Tuning a minibinder against a TetR family transcriptional regulator

The starting design is a minibinder of 67 residues with three helices: SSEIVRQALDPDSDLSNEEAEEALREFIEDNDDDDDDDDDDREDDRNLLRILVERKREERRRRRRRQ

Its target is a transcriptional regulator of the TetR family: MKQRSKAGHRTPIREQQRLDPSEREAIIAREAVTFFAEYGFEGQTRELAKRLRITQPLLYRYFPSKEALIERVYQDVFVERWKPSWEKIITDRSVPLKARLVRFYREYAAVILTYEWIRLFMFAGLKDLGLNARYLKMLRERAFEKVVEEIRVEYGRPSTGELPVTDLEIEMVWGLHAAIFYLGVRQFIYSMPLETDVNSIIDAKIATFLNGFRSVLPAKG

Predicted starting complex, target first:
């Protein structure tokens, strides 16, 4: 009789039922993202534990302070969703500049134009947690300064290593980012549905941006 | 330690929300019948997995409301 071998599909289930520490931490962190997006960073961690239906000792074992939990949320939402390939897309001169920027900004917009991303960014700014400044510094260094460099090269202007990025150049790139970011604010803060496809909007904004950028470039050497 | 848990947590996974919900429920059910342990860690793990299922269900409901 082989019923015990079929019932032996009940392998050591205790071992399978236990989550690895990294899995527990990730589930908690995922719920924290949703939780803080709904309630802001003033939301209390004991309420998070209640939502997860876990003990406070378990929550504390992985996140011994609210600041640790907020830092993990920052890493998961703002840092880890950045794709290193975007820096390569911006700088790949085998592809026409407009096409590079359209691809980058479409992919970037797909990441940031979400309920959670927009609300967390706004809550972080209102609480003055320093998270927005950290993110925006990274964004400037990894993307915006490269965008300026590639525009200068396209138009035969001095490299940013020869002549540092000017205040006006960087403000134009901030303006483009602001216009894209505001699509998220309209959708997820003001509850205003967009009537036009996001990618069509991005394409038009990139075209306008590049046509206007010539007016702020430094003179040819 | 399960591949389905890892895939359910990965935002870039090819696994749809419906597929993830079904697989997680099956994972929970396969492990639940032998659990006569009153260990808090084990109950906490089941509760974490149930929250993950509910997140996948909510993501599916949001997708349907857009229709």
């Amino acid at each position: 009789m082989k019923q015990r071998s079929k019932a032996g599909h009940r392998t050591p289930i205790r071992e399978q039922q236990r989550l690895d520490p990294s899995e527990r931490e990730a589930i908690i962190a995922r719920e924290a993202v949703t939780f803080f997006a709904e309630y802001g960073f003033e939301g209390q961690t004991r309420e998070l534990a209640k939502r997860l239906r876990i003990t406070q000792p378990l929550l504390y074992r992985y996140f011994p302070s609210k600041e640790a939990l907020i830092e993990r949320v920052y890493q998961d939402v703002f840092v880890e969703r950045w794709k290193p390939s975007w820096e390569k897309i911006i700088t790949d001169r085998s592809v026409p500049l407009k096409a590079r920027l359209v691809r980058f900004y479409r992919e970037y917009a797909a990441v940031i134009l979400t309920y959670e991303w927009i609300r967390l960014f706004m809550f972080a700014g209102l609480k003055d947690l320093g998270l927005n400044a950290r993110y925006l510094k990274m964004l400037r260094e990894r993307a915006f300064e490269k965008v300026v460099e590639e525009i200068r090269v396209e138009y035969g202007r001095p490299s940013t290593g020869e002549l540092p990025v000017t205040d006006l150049e960087i403000e134009m790139v901030w303006g483009l980012h602001a216009a894209i970011f505001y699509l998220g604010v309209r959708q997820f803060i003001y509850s205003m549905p967009l009537e036009t496809d996001v990618n069509s909007i991005i394409d038009a904004k990139i075209a306008t941006f590049l046509n206007g950028f010539r007016s702020v470039l430094p003179a040819k050497g | 330690s399960s591949e389905i848990v890892r895939q359910a947590l990965d935002p870039d996974s090819d696994l749809s929300n419906e597929e993830a919900e079904e697989a997680l429920r099956e994972f929970i059910e396969d492990n639940d019948d032998d659990d006569d342990d009153d260990d808090d860690d084990r109950e906490d793990d089941r509760n974490l997995l149930r929250i993950l299922v509910e997140r996948k269900r909510e993501e599916r409901r949001r997708r349907r409301r857009r229709q």

Helix 3 of the binder makes most of the contacts. Its L48, L49, I51 and L52 lie against a surface that includes target L19, I27, L52 and I54, while binder D45, R55 and E59 form salt bridges with target R24, E31 and R30, respectively. From helix 1, V5 rests on target L19 and E23, and L9 on target A26 and I27. None of these binders has been made or tested; all structures and binding effects are computed.

Do D30R and L48A together reduce the binder's predicted affinity for the target?

Result: Yes, predicted affinity decreases, and the starting design stays. Binder L48 nestles among target L19, R24, I27, L52 and I54, whereas D30 in helix 2 has no stable contact. Alanine probably leaves that largely hydrophobic pocket underfilled, but the variant cannot be placed reliably on the target, and the two mutations are not tried separately.

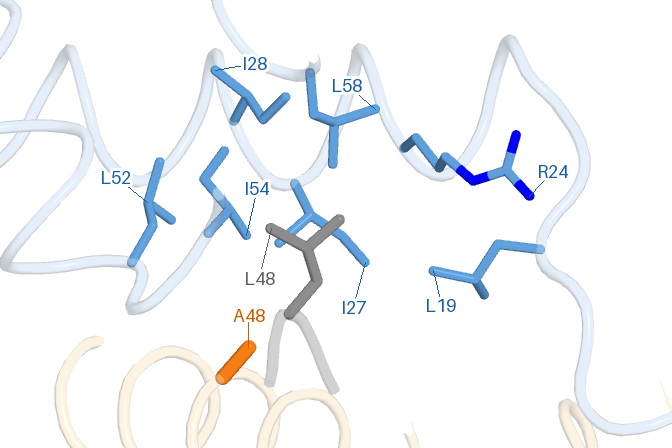
L48A, laid onto the earlier pose, with the old side chain in gray, the new one in orange and target residues including L19, I27 and I54 in blue. Only one of the repeated predictions is pictured each time, with dashes for its possible hydrogen bonds; the text goes by what most predictions agree on, which may be fewer bonds.

Claim: the L9D variant and the starting design are predicted to bind about equally. True or false?

Result: False; the variant is predicted to bind worse and is dropped. Binder L9 packs against target A26 and I27. The new binding position is uncertain, but a short, charged aspartate is likely a poor partner for these nonpolar side chains.

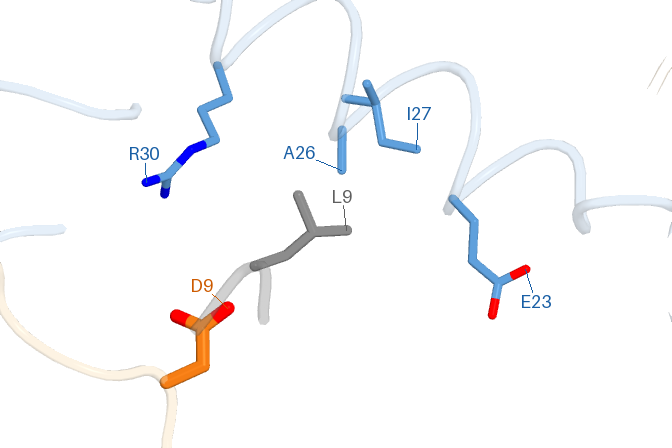
L9D, laid onto the earlier pose, beside target E23, A26, I27 and R30.

Does the N31V variant show enhanced predicted affinity over the starting design?

Result: No, predicted affinity is comparable, so N31 stays. At this helix 2 position, asparagine and valine both lean on target Q17, suggesting that the contact does not need a polar side chain.

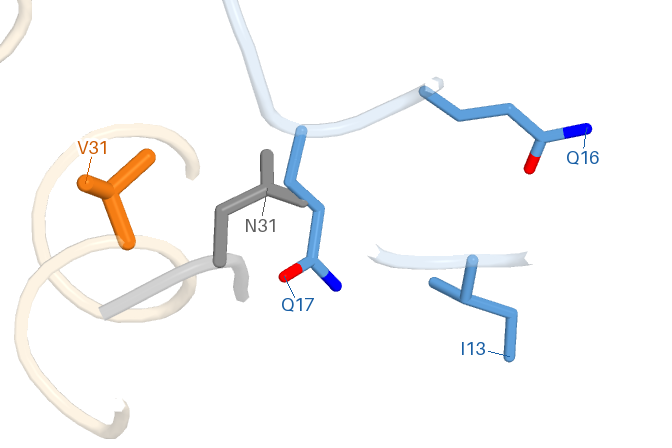
N31V with target I13, Q16 and Q17.

Which better describes the K56Q variant in prediction: a stronger binder than the starting design, or a weaker one?

Result: Neither; it is predicted to bind equivalently and is not kept. Binder K56, in helix 3, sits near target R30, and both are positive. Neutral glutamine should remove any repulsion, yet no benefit appears, and the variant's placement is too uncertain to say why.

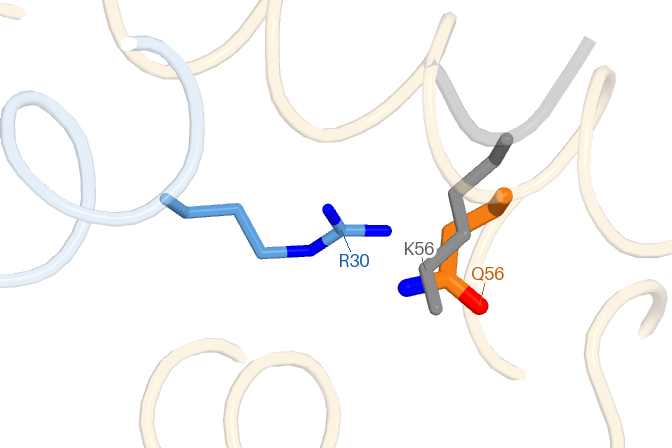
K56Q with target R30.

Does D44Q reduce the binder's predicted affinity?

Result: No, predicted affinity increases, and this becomes the best design so far. Binder D44, in helix 3, packs against target I54 and L58 and hydrogen bonds to T55. Glutamine keeps these contacts and adds a hydrogen bond to the T55 backbone, plausibly because it reaches farther and can donate hydrogen bonds as well as accept them. Elsewhere, binder S1 now touches target D20, and binder R55 touches target R30.

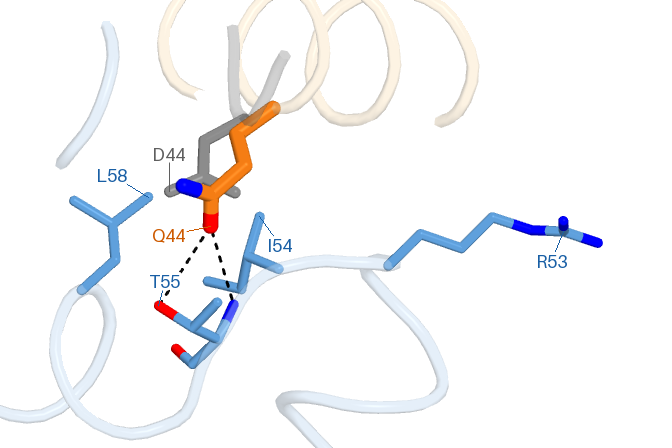
D44Q with target R53, I54, T55 and L58.

Claim: adding I4L, Q7L and R60N to the best design so far leaves predicted binding about equal. True or false?

Result: False; the variant is predicted to bind better, and all three mutations are carried forward with D44Q. Binder positions 4 and 7 in helix 1 and 60 in helix 3 make no consistent target contact before or after. The binder shifts, losing the packing of its S1 against target D20 and of its L52 and R55 against target R30. The contacts do not explain the gain, and no single mutation can be credited.

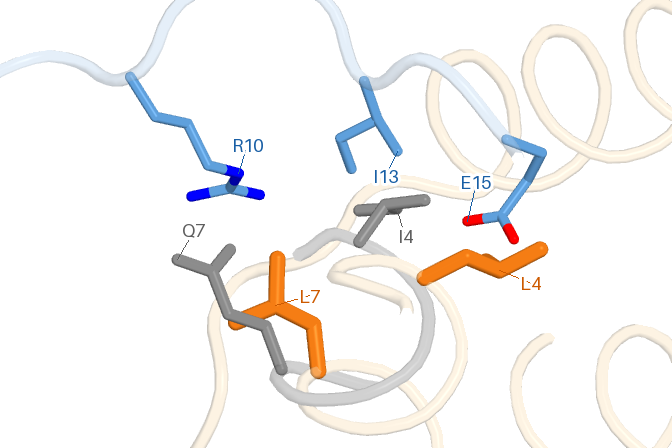
I4L and Q7L with target R10, I13 and E15.

Does the variant with L4A, L7F and E22V show enhanced predicted affinity over the best design so far?

Result: No, predicted affinity is diminished, and the variant is set aside. These positions in helices 1 and 2 have no lasting hold on the target in either form. As the binder moves, its D41 gains a salt bridge with target R18 while its R42 stops packing there. The mutations may alter how the helices sit together, but the cause is unresolved.

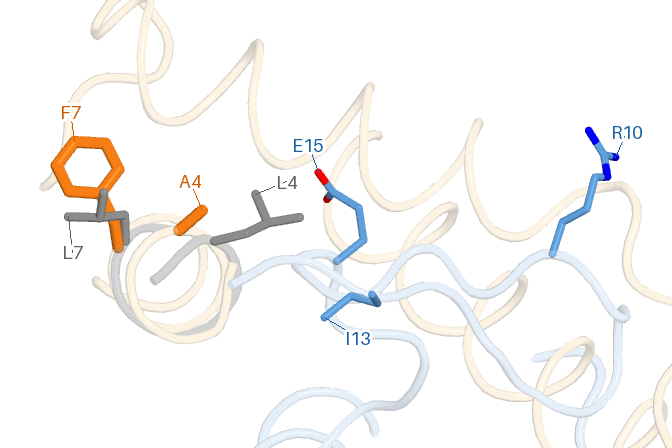
L4A and L7F with target R10, I13 and E15.

Is the S2V variant expected to be a stronger binder than the best design so far, or a weaker one?

Result: A weaker one, by prediction, so S2 stays. This residue in the binder's opening loop makes a backbone hydrogen bond with target E23. Valine only grazes E23, and binder L9 loses contact with target A26. A branched side chain may hinder the backbone arrangement that the hydrogen bond needs.

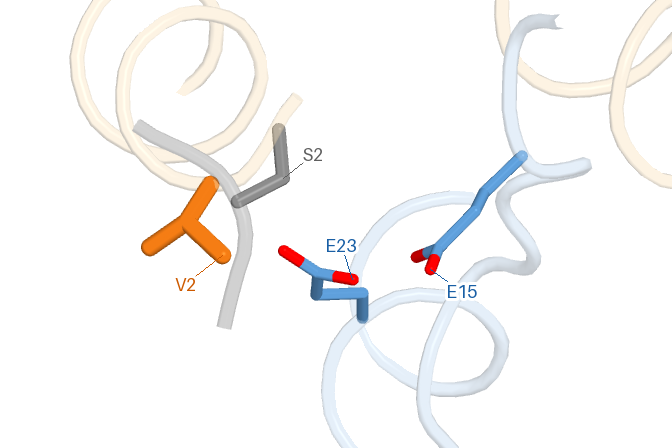
S2V with target E15 and E23.

Do L4I and D38A together reduce the binder's predicted affinity?

Result: Yes, predicted affinity falls sharply, and neither is kept. Binder D38, in the loop before helix 3, forms a salt bridge with target R18 that alanine cannot make. Position 4 has no stable contact either way. The binder also shifts, bringing its L9 against target E23. The lost charge pair is a plausible cause, though its effect cannot be separated from the return to I4.

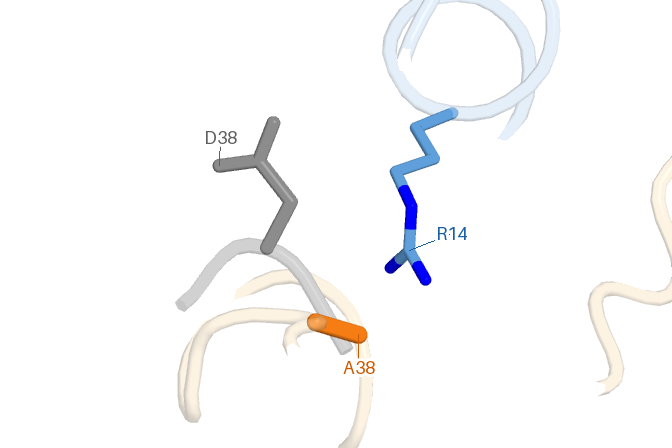
D38A near target R14, with the old binder laid onto the new pose.

Claim: the L48I variant and the best design so far are predicted to bind about equally. True or false?

Result: False; the variant is predicted to bind far worse, and L48 stays. Leucine fits among target L19, R24, I27, L52 and I54, while the isoleucine variant has no dependable binding position. Isoleucine is just as large and also hydrophobic, but branches closer to the backbone. Together with the earlier variant containing L48A, this suggests that the pocket depends on leucine's shape.

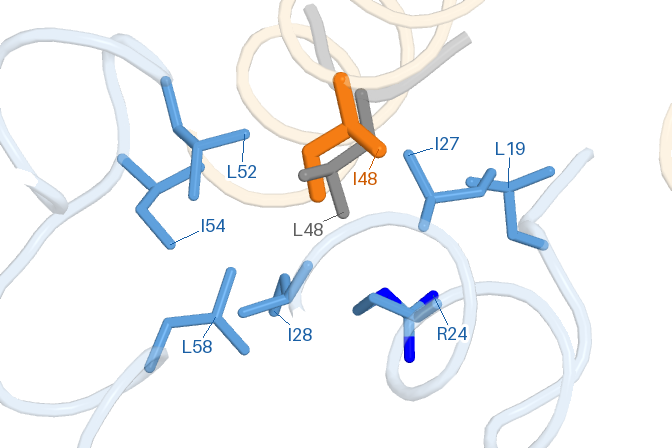
L48I among target L19, R24, I27, I28, L52, I54 and L58.

Does the E19Y variant show enhanced predicted affinity over the best design so far?

Result: No, computed affinity is comparable, and E19 stays. Neither glutamate nor tyrosine at this helix 2 position engages the target consistently here, which may be why trading a charge for an aromatic ring matters little.

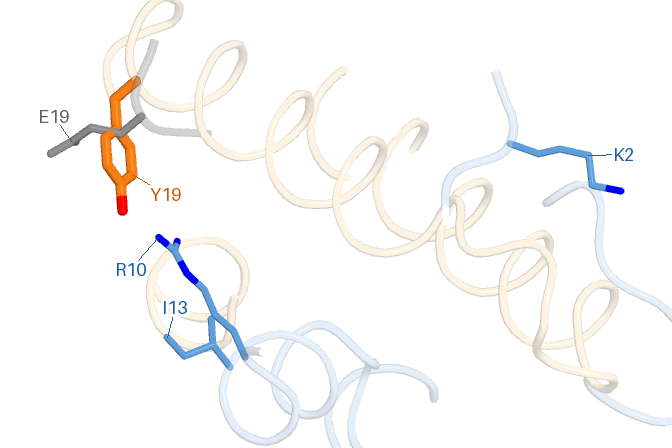
E19Y with target K2, R10 and I13.

Which better describes the modelled E22K variant: a stronger binder than the best design so far, or a weaker one?

Result: A much weaker one in prediction, so it is dropped. Binder position 22, in helix 2, has no regular target contact with either side chain, yet the pose changes. Direct contacts do not explain the loss. Reversing the charge might disturb the binder itself or lessen its attraction to an arginine-rich part of the target.

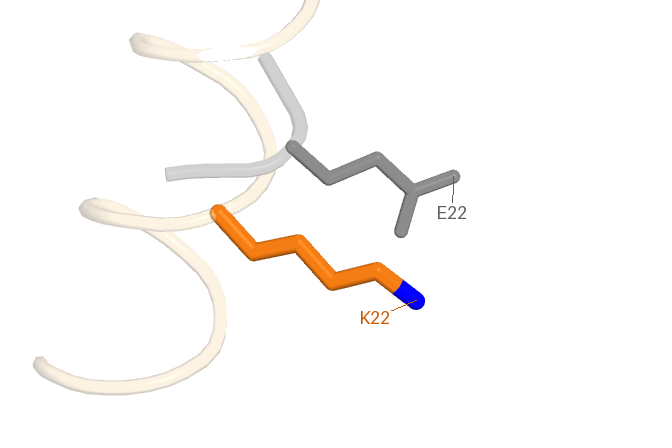
E22K, with the old binder laid onto the new pose and no target residue near enough to draw.

Do D30N and L49M together reduce the binder's predicted affinity?

Result: No, predicted affinity increases, and both join the best design so far. By this stage binder D30 touches target Q17 and makes a backbone hydrogen bond with it. Asparagine keeps the packing and bonds instead to the backbone of target E15, a role that suits its neutral amide. In helix 3, M49 rests on target L19 as leucine did. Binder S1 gains a backbone hydrogen bond with target Q16, and binder E3 gains one with target E15 while packing against I13. A closer fit along this target loop may explain the gain, but neither mutation is isolated.

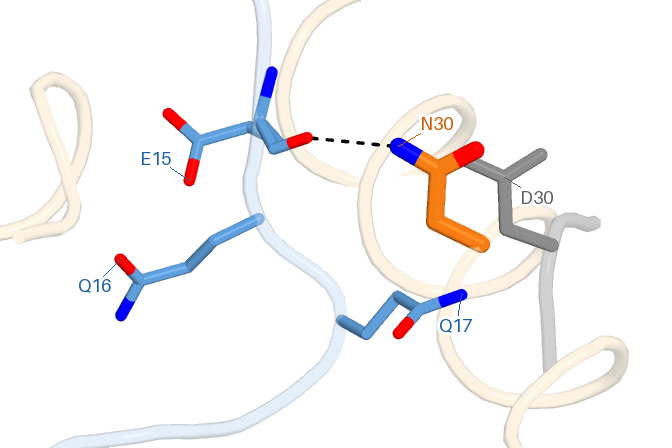
D30N with target E15, Q16 and Q17.

Claim: the variant with F27S and E59R is predicted to bind about as well as the best design so far. True or false?

Result: False; predicted binding is far worse, and both are discarded. Binder F27, in helix 2, lies along the target loop from E15 to L19, and the small serine loses that contact. In helix 3, E59R turns a salt bridge with target R30 into a meeting of positive charges. The binder shifts, and its first three residues lose contacts with target I13, E15 and Q16. Binder D38 pairs with target R18, but the positive binder R42 also approaches it. Either mutation, or both, could account for the drop.

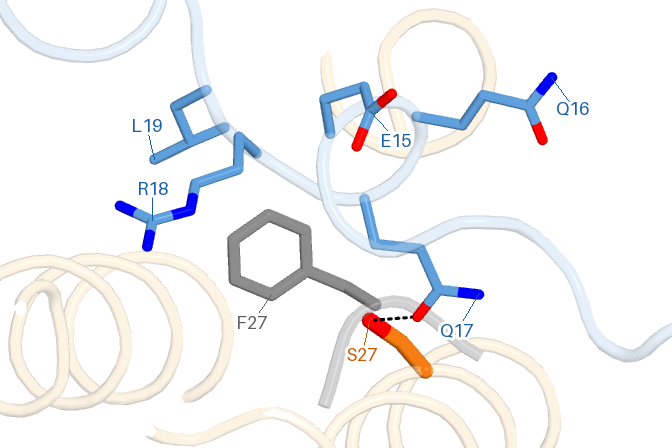
F27S with target E15, Q16, Q17, R18 and L19.

Does the D36M variant show enhanced predicted affinity over the best design so far?

Result: No, predicted affinity is comparable, and D36 stays. This binder loop residue packs against target R18 and forms a salt bridge with it, while methionine makes no lasting contact. Other aspartates in the same loop may compensate.

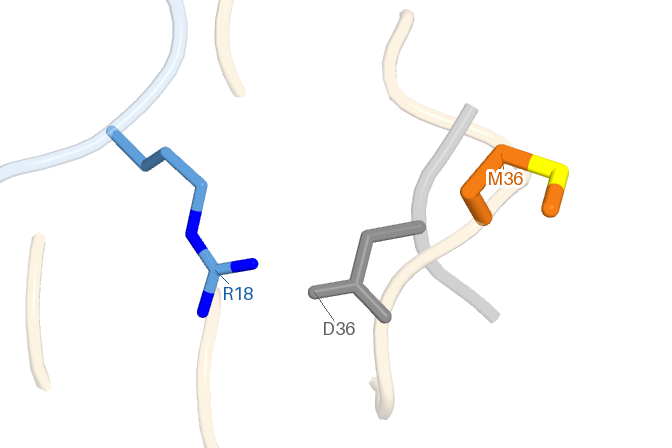
D36M with target R18.

Is the variant with N31V and I51V predicted to be a stronger binder than the best design so far, or a weaker one?

Result: Neither; it is expected to bind equivalently and is not adopted. Binder N31 now hydrogen bonds to the backbone of target Q17. Valine gives that up, and neighboring N30 lets go of target E15 and Q17. In helix 3, V51 keeps isoleucine's contact with target E31 and adds target L52. Binder L4 meets target E15, and binder D38 pairs with target R18, although binder R42 brings a like charge nearby. The gains and losses may cancel.

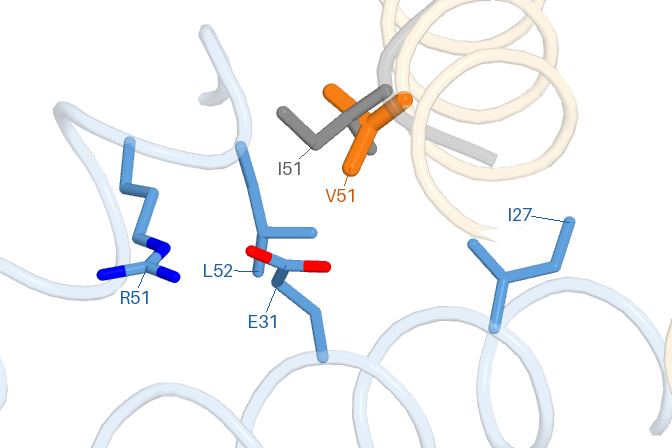
I51V with target I27, E31, R51 and L52.

The best design overall carries I4L, Q7L, D30N, D44Q, L49M and R60N. It is predicted to bind far better than the starting design, with a confidently modelled interface.

Its sequence is: SSELVRLALDPDSDLSNEEAEEALREFIENNDDDDDDDDDDREQDRNLMRILVERKREENRRRRRRQ

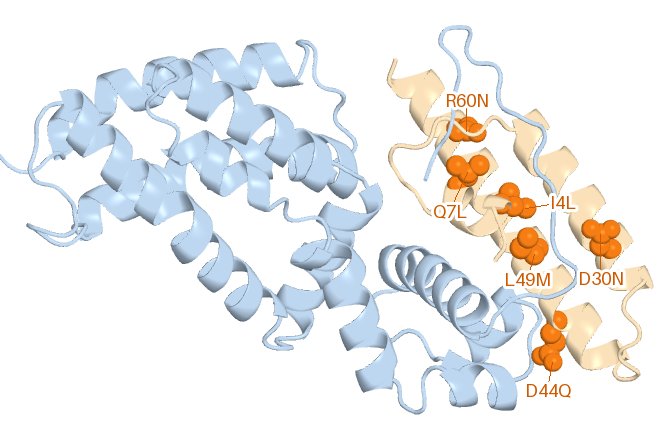
The whole final complex, with the target in pale blue, the binder in pale orange and the side chains that differ from the start as orange spheres.

Against this target, the predictions favor a helix 3 with leucine at 48, in the pocket around target L19, I27 and I54, and glutamine at 44, reaching the backbone of target T55. Binder D45, R55 and E59 supply charges opposite to target R24, E31 and R30, though none was changed alone. Near the binder's start, the predictions favor serine at 2 and a hydrophobic leucine at 9. Along the target loop from E15 to L19, they favor a large aromatic at 27 and an amide at 30, with methionine at 49, although that evidence comes from paired mutations.

The predictions disfavor isoleucine at binder position 48, aspartate at 9, valine at 2 and lysine at 22, even though that last position makes no direct contact. With less certainty, they argue against small side chains at 27 and 48, removing the acid at 38, and a positive charge at 59 facing target R30. Binder positions 19, 31, 36, 51 and 56 tolerate the mutations tried, with no predicted gain.